# Fitting a helical minibinder to an Oceanobacillus protein

The surface this binder covers is mostly one face of a helix near the target's C-terminus: a stripe of leucine, isoleucine and valine edged with charged residues, with an aromatic patch nearby. The target is a DnaA N-terminal domain-containing protein from Oceanobacillus, possibly just one domain of it.

The target sequence: MDVEQLWSEVLERIQQRIQKASYDTWFKNTKAVEMKDNLLIIETANEFQRDWLENRYKEQVEELLYVLTGERLKASFTIGEKMMMTSSTTEAHSQTKYIDVSDLLKKIENLERRVSELEKK

The starting minibinder, 64 residues long: SPAEELEAKLKAARRFLFRAVRVYKKELAKTSDEGYRKYLEEELEMIYSYIEAIEEILEEMRNQ

Structure prediction before any mutation:
């Protein structure tokens, strides 16, 4: 079973476990690119996606890899080369966090309007 | 300081997001329409992802 097929099966199982919105946010744009010594390398679209999958979903992914293969495989999440070109220095950590935080707060602001409408009912 | 202001904004956003969860769950409990329930569940998942993002940022700020 090649890495692309294995990852597709993992994604199908995750899609059945979580809401569509969560799947679309965290998993939809991911791609397995290689397997090295029981380590599956998965590309993500950006640093926020990579960090979140690595810290919050890694255990679930590794559980599914075990269910599908019978092997205790590990998952590692990395940024695709397109994103690497724009975030080439590790010293840009706070710049990346600032960009992510600003966008997050803006999205929450939009949510406030929707919540307010529901509360008025 | 700018860091204290950001932390305060993030904590306020988190408090709002917990309120939003309660509002959406209350609305979900009131309806049996499958389309509306699906919309509300999708909004709840989005809200949970925002809470998780804020908690990650606050934890990183605390460890700095």
């Amino acid at each position: 079973m090649d890495v692309e097929q294995l990852w597709s099966e993992v994604l199908e199982r995750i899609q059945q476990r979580i809401q569509k919105a969560s799947y679309d946010t965290w998993f939809k744009n991911t791609k397995a690119v290689e397997m090295k010594d029981n380590l599956l390398i998965i590309e993500t679209a950006n640093e926020f996606q990579r960090d979140w999958l690595e810290n919050r979903y890694k255990e679930q992914v590794e559980e599914l890899l075990y269910v599908l293969t019978g092997e205790r495989l590990k998952a590692s999440f990395t940024i695709g080369e397109k994103m690497m070109m724009t975030s080439s220095t590790t010293e840009a950590h706070s710049q990346t966090k600032y960009i992510d935080v600003s966008d997050l707060l803006k999205k929450i602001e939009n949510l406030e309007r929707r919540v307010s409408e529901l509360e008025k009912k | 300081s700018p860091a204290e202001e950001l932390e305060a904004k993030l904590k306020a956003a988190r408090r709002f997001l917990f309120r939003a969860v309660r509002v959406y769950k209350k609305e979900l409990a009131k309806t049996s329409d499958e389309g509306y329930r699906k919309y509300l569940e999708e909004e709840l998942e989005m809200i949970y992802s925002y809470i998780e993002a804020i908690e990650e940022i606050l934890e990183e700020m605390r460890n700095q």

Every structure and binding change here is computed, and none has been measured.

At the outset, the binder's first helix lays A13, F16, L17, V23 and Y24 along the stripe formed by target I108, L111, V115 and L118. Its second helix meets the same stripe and reaches the aromatic patch at target F48 and W52. Each mutant is made from the best design so far, the parent, and its edits are kept only if it is predicted to do better.

## Along the target's nonpolar stripe

Assuming the Y50F mutant were built, would it beat the parent at binding the target? Probably not; the two are predicted to be even. Binder Y50, on the second helix, rests against target L104, K107 and I108. Phenylalanine keeps those neighbours, although the binder settles differently, which suggests that the ring does the work and the hydroxyl adds little.

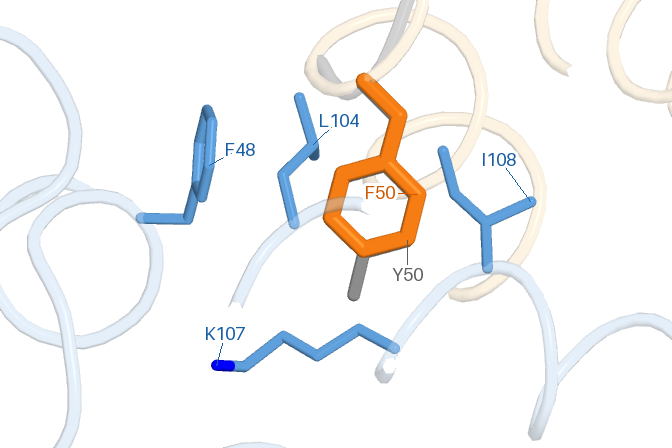
Y50F beside target F48, L104, K107 and I108, with the old binder laid onto the new pose, the old side chain gray, the new one orange and the target's residues blue. The close-ups each come from a single predicted structure, whose polar contacts are dashed; the text follows the consensus of the predictions, so the two can differ.

Do E41M, E45D and E59D together confer improved recognition of the target? No; predicted recognition is unaffected. The pose moves, but none of these second-helix positions has a lasting contact with the target before or after, which may be why the edits matter so little.

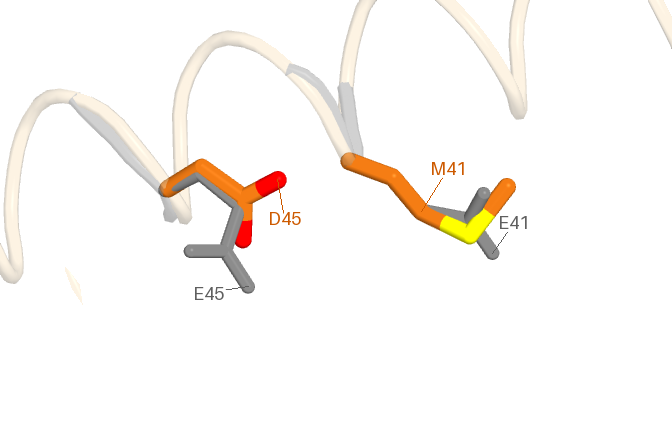
E45D and E41M, with the old binder overlaid on the new pose and no target residue near enough to draw.

Say we engineer V23H into the first helix. Gain, loss, or no real change in binding? A predicted loss. Binder V23 nestles among target V115, L118 and E119. Histidine adds a hydrogen bond to E119 but lets go of L118. A plausible reading is that a polar bond, which must compete with water, does not repay the lost nonpolar fit.

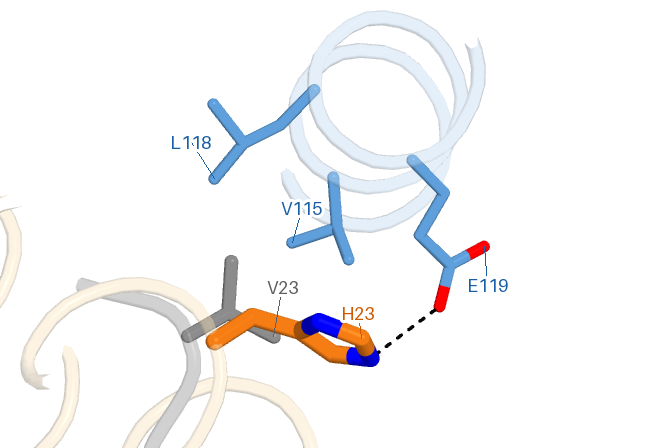
V23H among target V115, L118 and E119.

If we made A53I, would it outdo the parent? Probably not; they are expected to bind about equally. Binder A53, on the second helix, touches target F48 and L104. With isoleucine the binder repositions, keeping L104 and exchanging F48 for target I99, apparently an even trade. The starting design is still the parent.

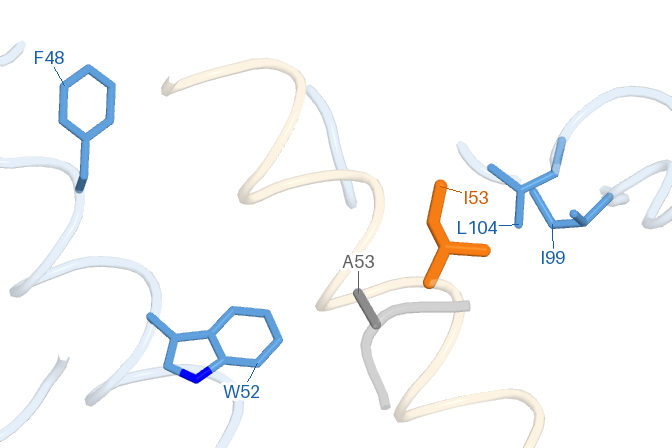
A53I with target F48, W52, I99 and L104.

## Between the stripe and the aromatic patch

Does the combination of F16I, E52M and I57L improve recognition? Yes, modelled recognition improves, and this mutant becomes the parent. On the first helix, I16 keeps target I108 and E112 but gives up the phenylalanine's reach to L111 and V115. On the second, binder E52 leans on target W52, whereas its replacement, a flexible, uncharged methionine, lies against target T25, W26 and Q49. Binder L57 retains target V101 and adds I99.

As the pose adjusts, binder F18 meets target F48, and binder R19 gains a salt bridge to target E112 and contact with V115. Because the edits arrive together, none can claim the credit alone.

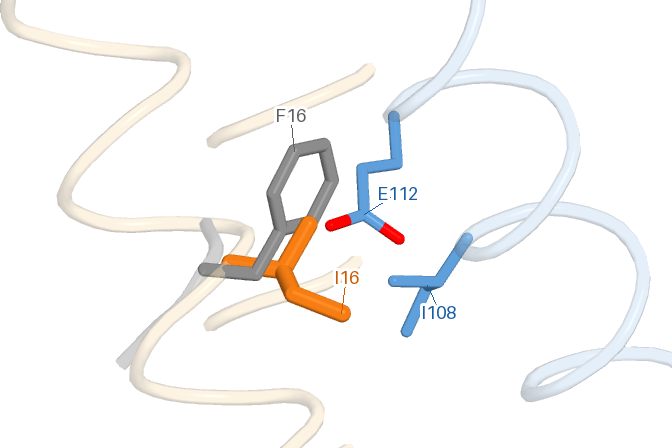
F16I next to target I108 and E112, with the old binder superimposed on the new pose.

Suppose we put E43Y, Y48L and A53F into the second helix. Does binding rise, fall or hold? It is predicted to fall. Binder E43 forms a salt bridge with target R114, which the neutral tyrosine exchanges for contact with L111. Binder Y48 touches target W26, F48 and W52, and leucine no longer reaches W52. Binder F53 presses on target I99 and L104, which alanine only grazes.

The binder also moves: its F18 leaves target F48 for A21 and T25, and its Y24 comes away from target L111 and V115. The lost bridge and loosened stripe may outweigh the new contacts, though we cannot single out an edit.

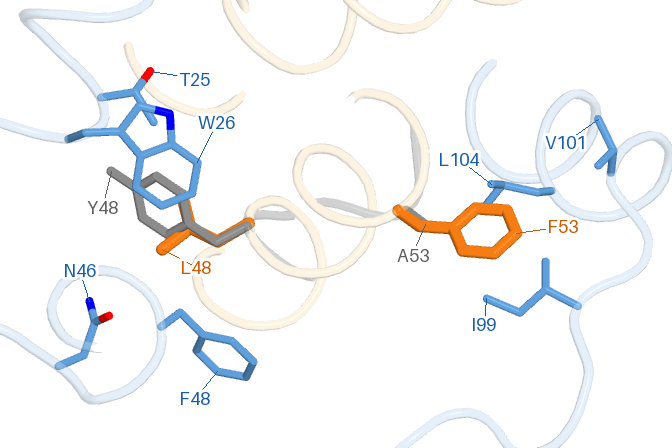
Y48L and A53F near target W26, F48, I99 and L104, with the old binder laid onto the new pose.

Assuming Y48N were built, would it bind better than the parent? Most likely, yes, according to the prediction, and it becomes the new parent. This is surprising, since binder Y48 lies against target W26, F48 and W52, while asparagine holds no steady contact at all.

Look at its neighbours, though. In the altered pose, binder M46 reaches target F48, and binder S49 reaches target W26 and F48. Meanwhile binder F18 leaves target F48, and binder E41 loses its salt bridge to target R56. Perhaps removing the large ring lets the second helix sit more favorably on the patch. Leucine is also smaller than tyrosine, but its effect in the previous mutant is entangled with other edits.

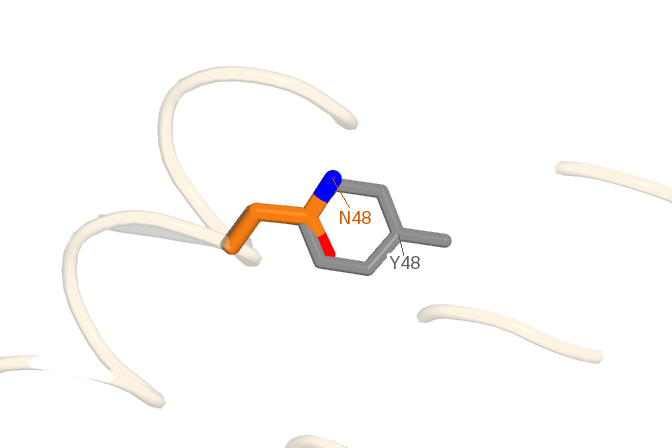
Y48N, with the old binder overlaid on the new pose and no target residue close enough to show.

Do I16E, Y36A and M52W help the binder recognize its target? No, predicted recognition is far worse. Binder E16 loses isoleucine's contact with target I108 and puts a negative charge beside target E112, where repulsion is likely. Binder Y36 only brushes target L118 and K121, and alanine there has no stable partner. At binder position 52, methionine fits against target A21, S22, T25 and W26, while the rigid tryptophan finds no lasting hold.

The binder slides toward target I99, and its S49 leaves target W26 and F48. Both helices are disturbed, so the blame may be shared.

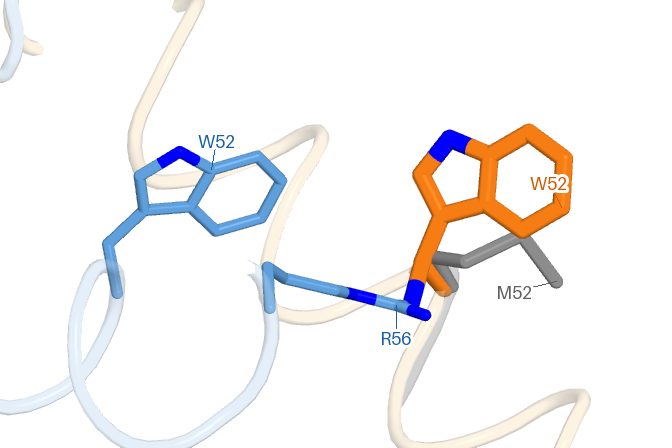
Binder edit M52W with target W52 and R56, the old binder superimposed on the new pose.

Say we introduce K9F, A20F and L57M. Gain, loss, or no real change? A large loss in computed binding. Binder K9 touches target L105, and phenylalanine adds V101 and L104. Binder A20 touches target L111, and phenylalanine spreads to I108, E112 and V115. At binder position 57, methionine abandons target W52 and V101 for Y98.

Meanwhile binder A13 and I16 both lose target I108, and I16 loses E112 as well. The new rings may prop the first helix away from the stripe, though the methionine could also contribute.

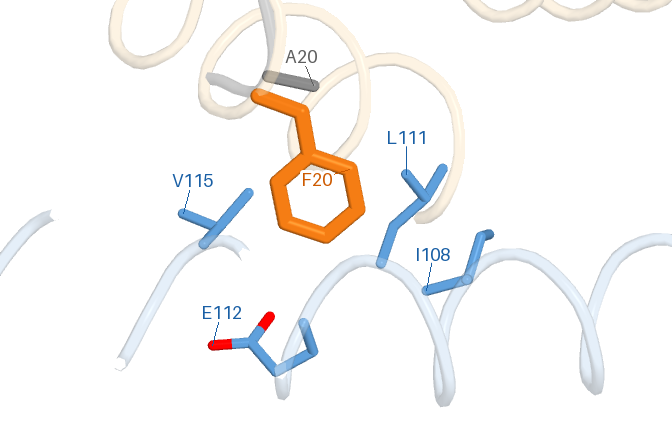
A20F against target I108, L111, E112 and V115, with the old binder laid onto the new pose.

Would a mutant carrying only L57E beat the parent? Probably not; it is expected to fall short. Binder L57 lies between target W52 and V101. Glutamate keeps V101 and forms a salt bridge with target R56, but loses the tryptophan, while binder E27 loses target L118. The charge pair seems a poor substitute for leucine against an aromatic ring.

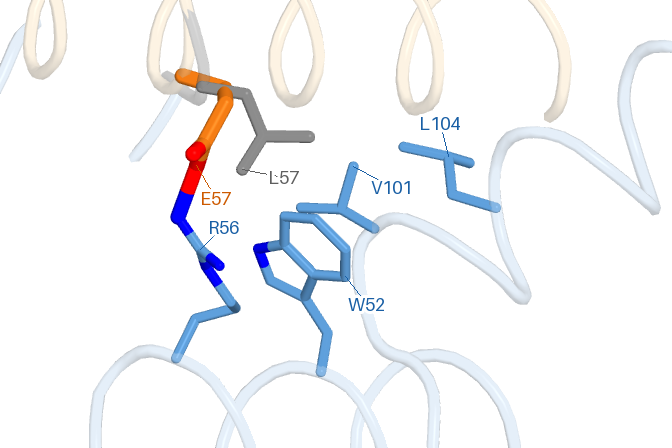
L57E among target W52, R56, V101 and L104.

Does I16H confer better recognition? No, modelled recognition worsens sharply. Histidine makes a hydrogen bond to target E112 but loses isoleucine's contact with I108. The pose changes too, pulling binder M46 and S49 off the aromatic patch. This single edit echoes the mutant containing I16E: both polar replacements lose target I108, suggesting that nonpolar contact here helps seat the whole binder.

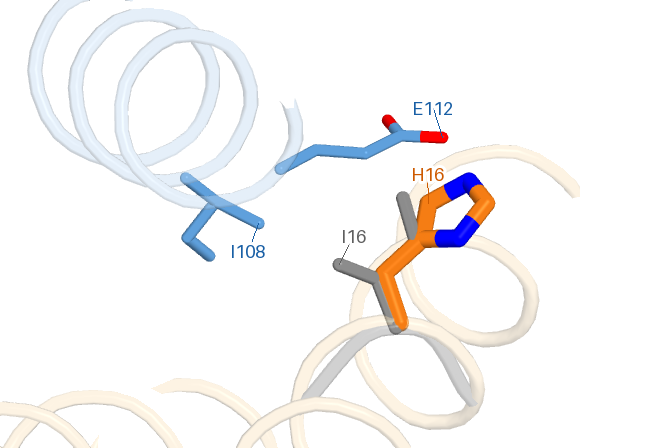
I16H beside target I108 and E112, with the old binder overlaid on the new pose.

Imagine S49M in the second helix. Is binding stronger, weaker or much the same? Stronger, by prediction, and the edit is carried into the parent. Binder S49 touches target W26 and F48. Methionine keeps both and extends to target T25, N46 and Q49. Its long, pliable, sulfur-containing side chain suits aromatic surfaces, and probably fills space that serine leaves open.

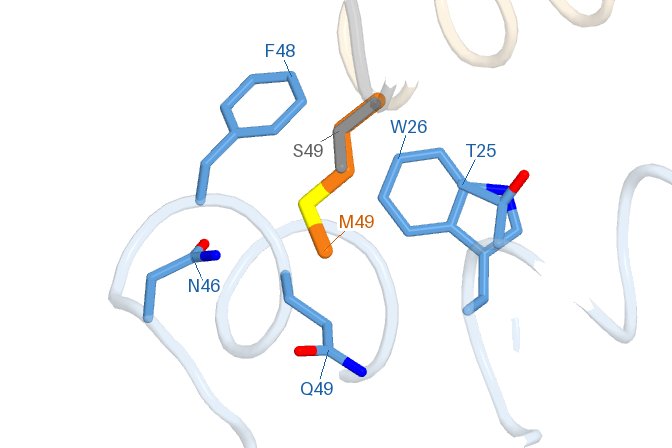
S49M against target T25, W26, N46, F48 and Q49.

If I16F, M49F and A53G were built together, would they surpass this parent? Probably not; predicted binding falls short. Binder F16 regains target L111 and V115, but binder R19 loses its salt bridge to target E112, its contact with V115 and its hydrogen bond to S116. Binder F49 keeps methionine's partners except target N46.

Binder A53 sits against target W26, F48 and W52, whereas glycine merely skims the tryptophans and generally makes a helix less stable. Any of these changes could contribute.

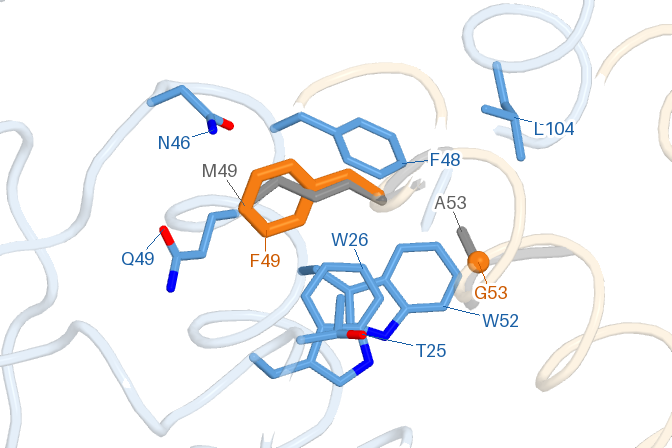
M49F and A53G with target residues including W26, N46, F48 and W52.

## Close approaches and the rim

Does A20R improve recognition of the target? No, recognition is predicted to worsen. Binder A20 faces target L111 in the middle of the stripe. Arginine touches target V115 instead, while binder R19 loses V115 and S116 and binder V23 loses target L118. As with the mutant containing A20F, a large side chain here appears to displace its neighbours.

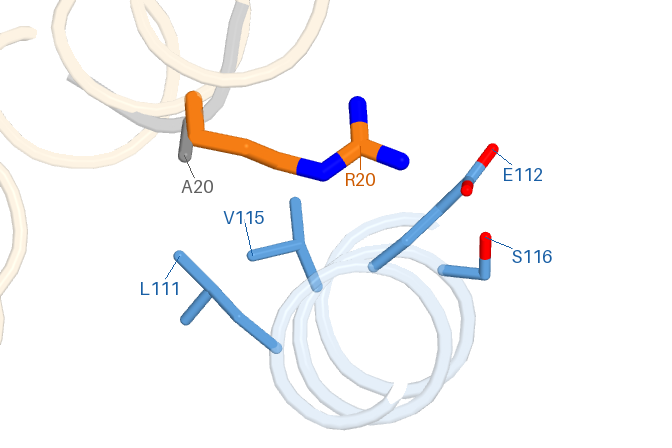
A20R near target L111, E112, V115 and S116.

Say we engineer in E45F. Gain, loss, or no real change? No real change is predicted, so the parent stays. Binder E45, on the second helix at the rim of the interface, scarcely reaches target N29. Phenylalanine finds target A45, but binder E27, M46 and M49 lose target L118, F48 and N46, respectively. These effects may cancel, or the position may simply matter little.

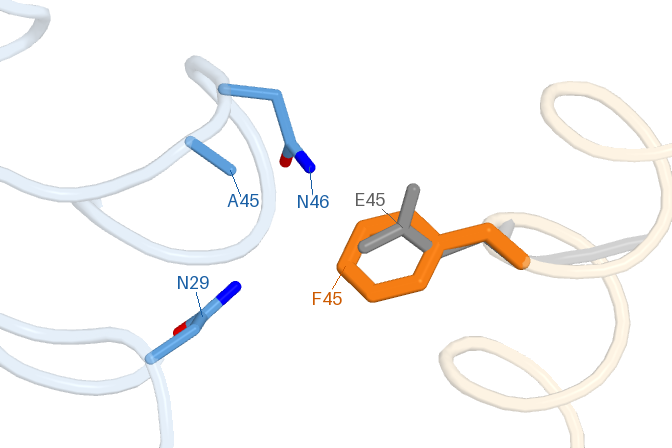
Binder edit E45F with target N29, A45 and N46.

Assuming A13I were made, would it bind more tightly than the parent? Probably not; it is computed to be weaker. Binder A13, on the first helix, touches target I108, and isoleucine adds L105. Yet on the second helix, M49 loses target N46, I54 loses target I108 and L57 loses target V101. The added bulk may wedge a close fit apart.

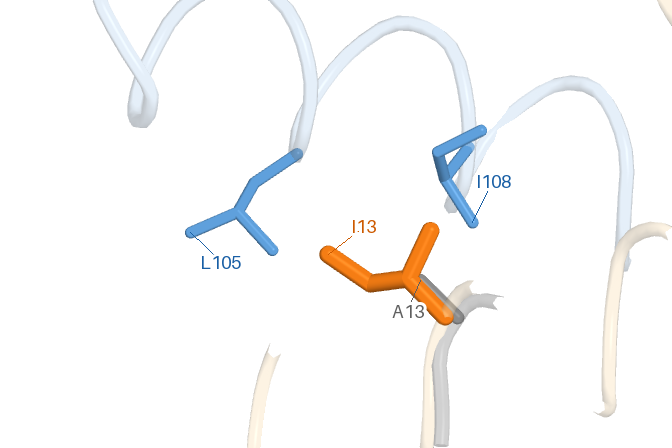
A13I beside target L105 and I108.

Does the smaller edit A13V confer improved recognition? No, predicted recognition worsens here too. Valine likewise adds target L105 to I108, with no evident losses elsewhere, so the contacts do not explain the result. Both replacements branch close to the backbone and favor helices less than alanine does, which is one possible common cause.

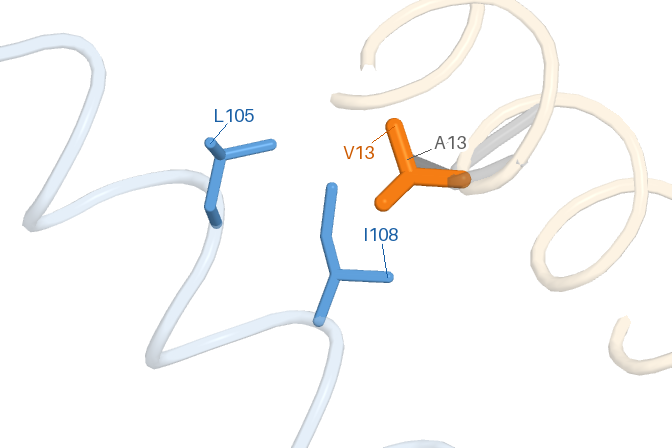
A13V beside target L105 and I108.

## The whole interface

The best design overall is the parent established by S49M. It carries F16I, Y48N, S49M, E52M and I57L, and is predicted to bind far better than the starting design, with a confidently modelled interface.

Its sequence: SPAEELEAKLKAARRILFRAVRVYKKELAKTSDEGYRKYLEEELEMINMYIMAIEELLEEMRNQ

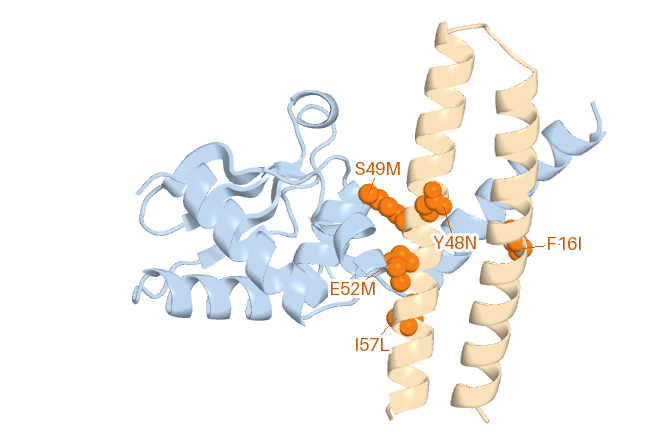
The whole final complex, with the target pale blue, the binder pale orange and the side chains that differ from the start as orange spheres.

So what does this target want from a binder? Along its stripe, the predictions favor closely fitted nonpolar side chains: alanine at binder positions 13 and 20, isoleucine at 16 and valine at 23, supported by L17, Y24, I47, I54 and an aromatic ring at 50. Complementary charges line the edges, with binder R19 pairing with target E112 and E119, and binder E27, E43 and E60 with target K121, R114 and R56, respectively.

At the aromatic patch, they favor flexible methionines at binder positions 46, 49 and 52, with the clearest evidence at 49, alongside alanine at 53, leucine at 57 and asparagine over tyrosine at 48. Binder E56 supplies hydrogen bonds to target S22, W26, W52 and Y57.

The predictions argue against polar replacements at binder positions 16, 23 and 57, even when these offer a hydrogen bond or salt bridge, and against extra bulk at 13 and 20. They favor a side chain that lets both helices stay seated over one that gathers contacts at its neighbours' expense.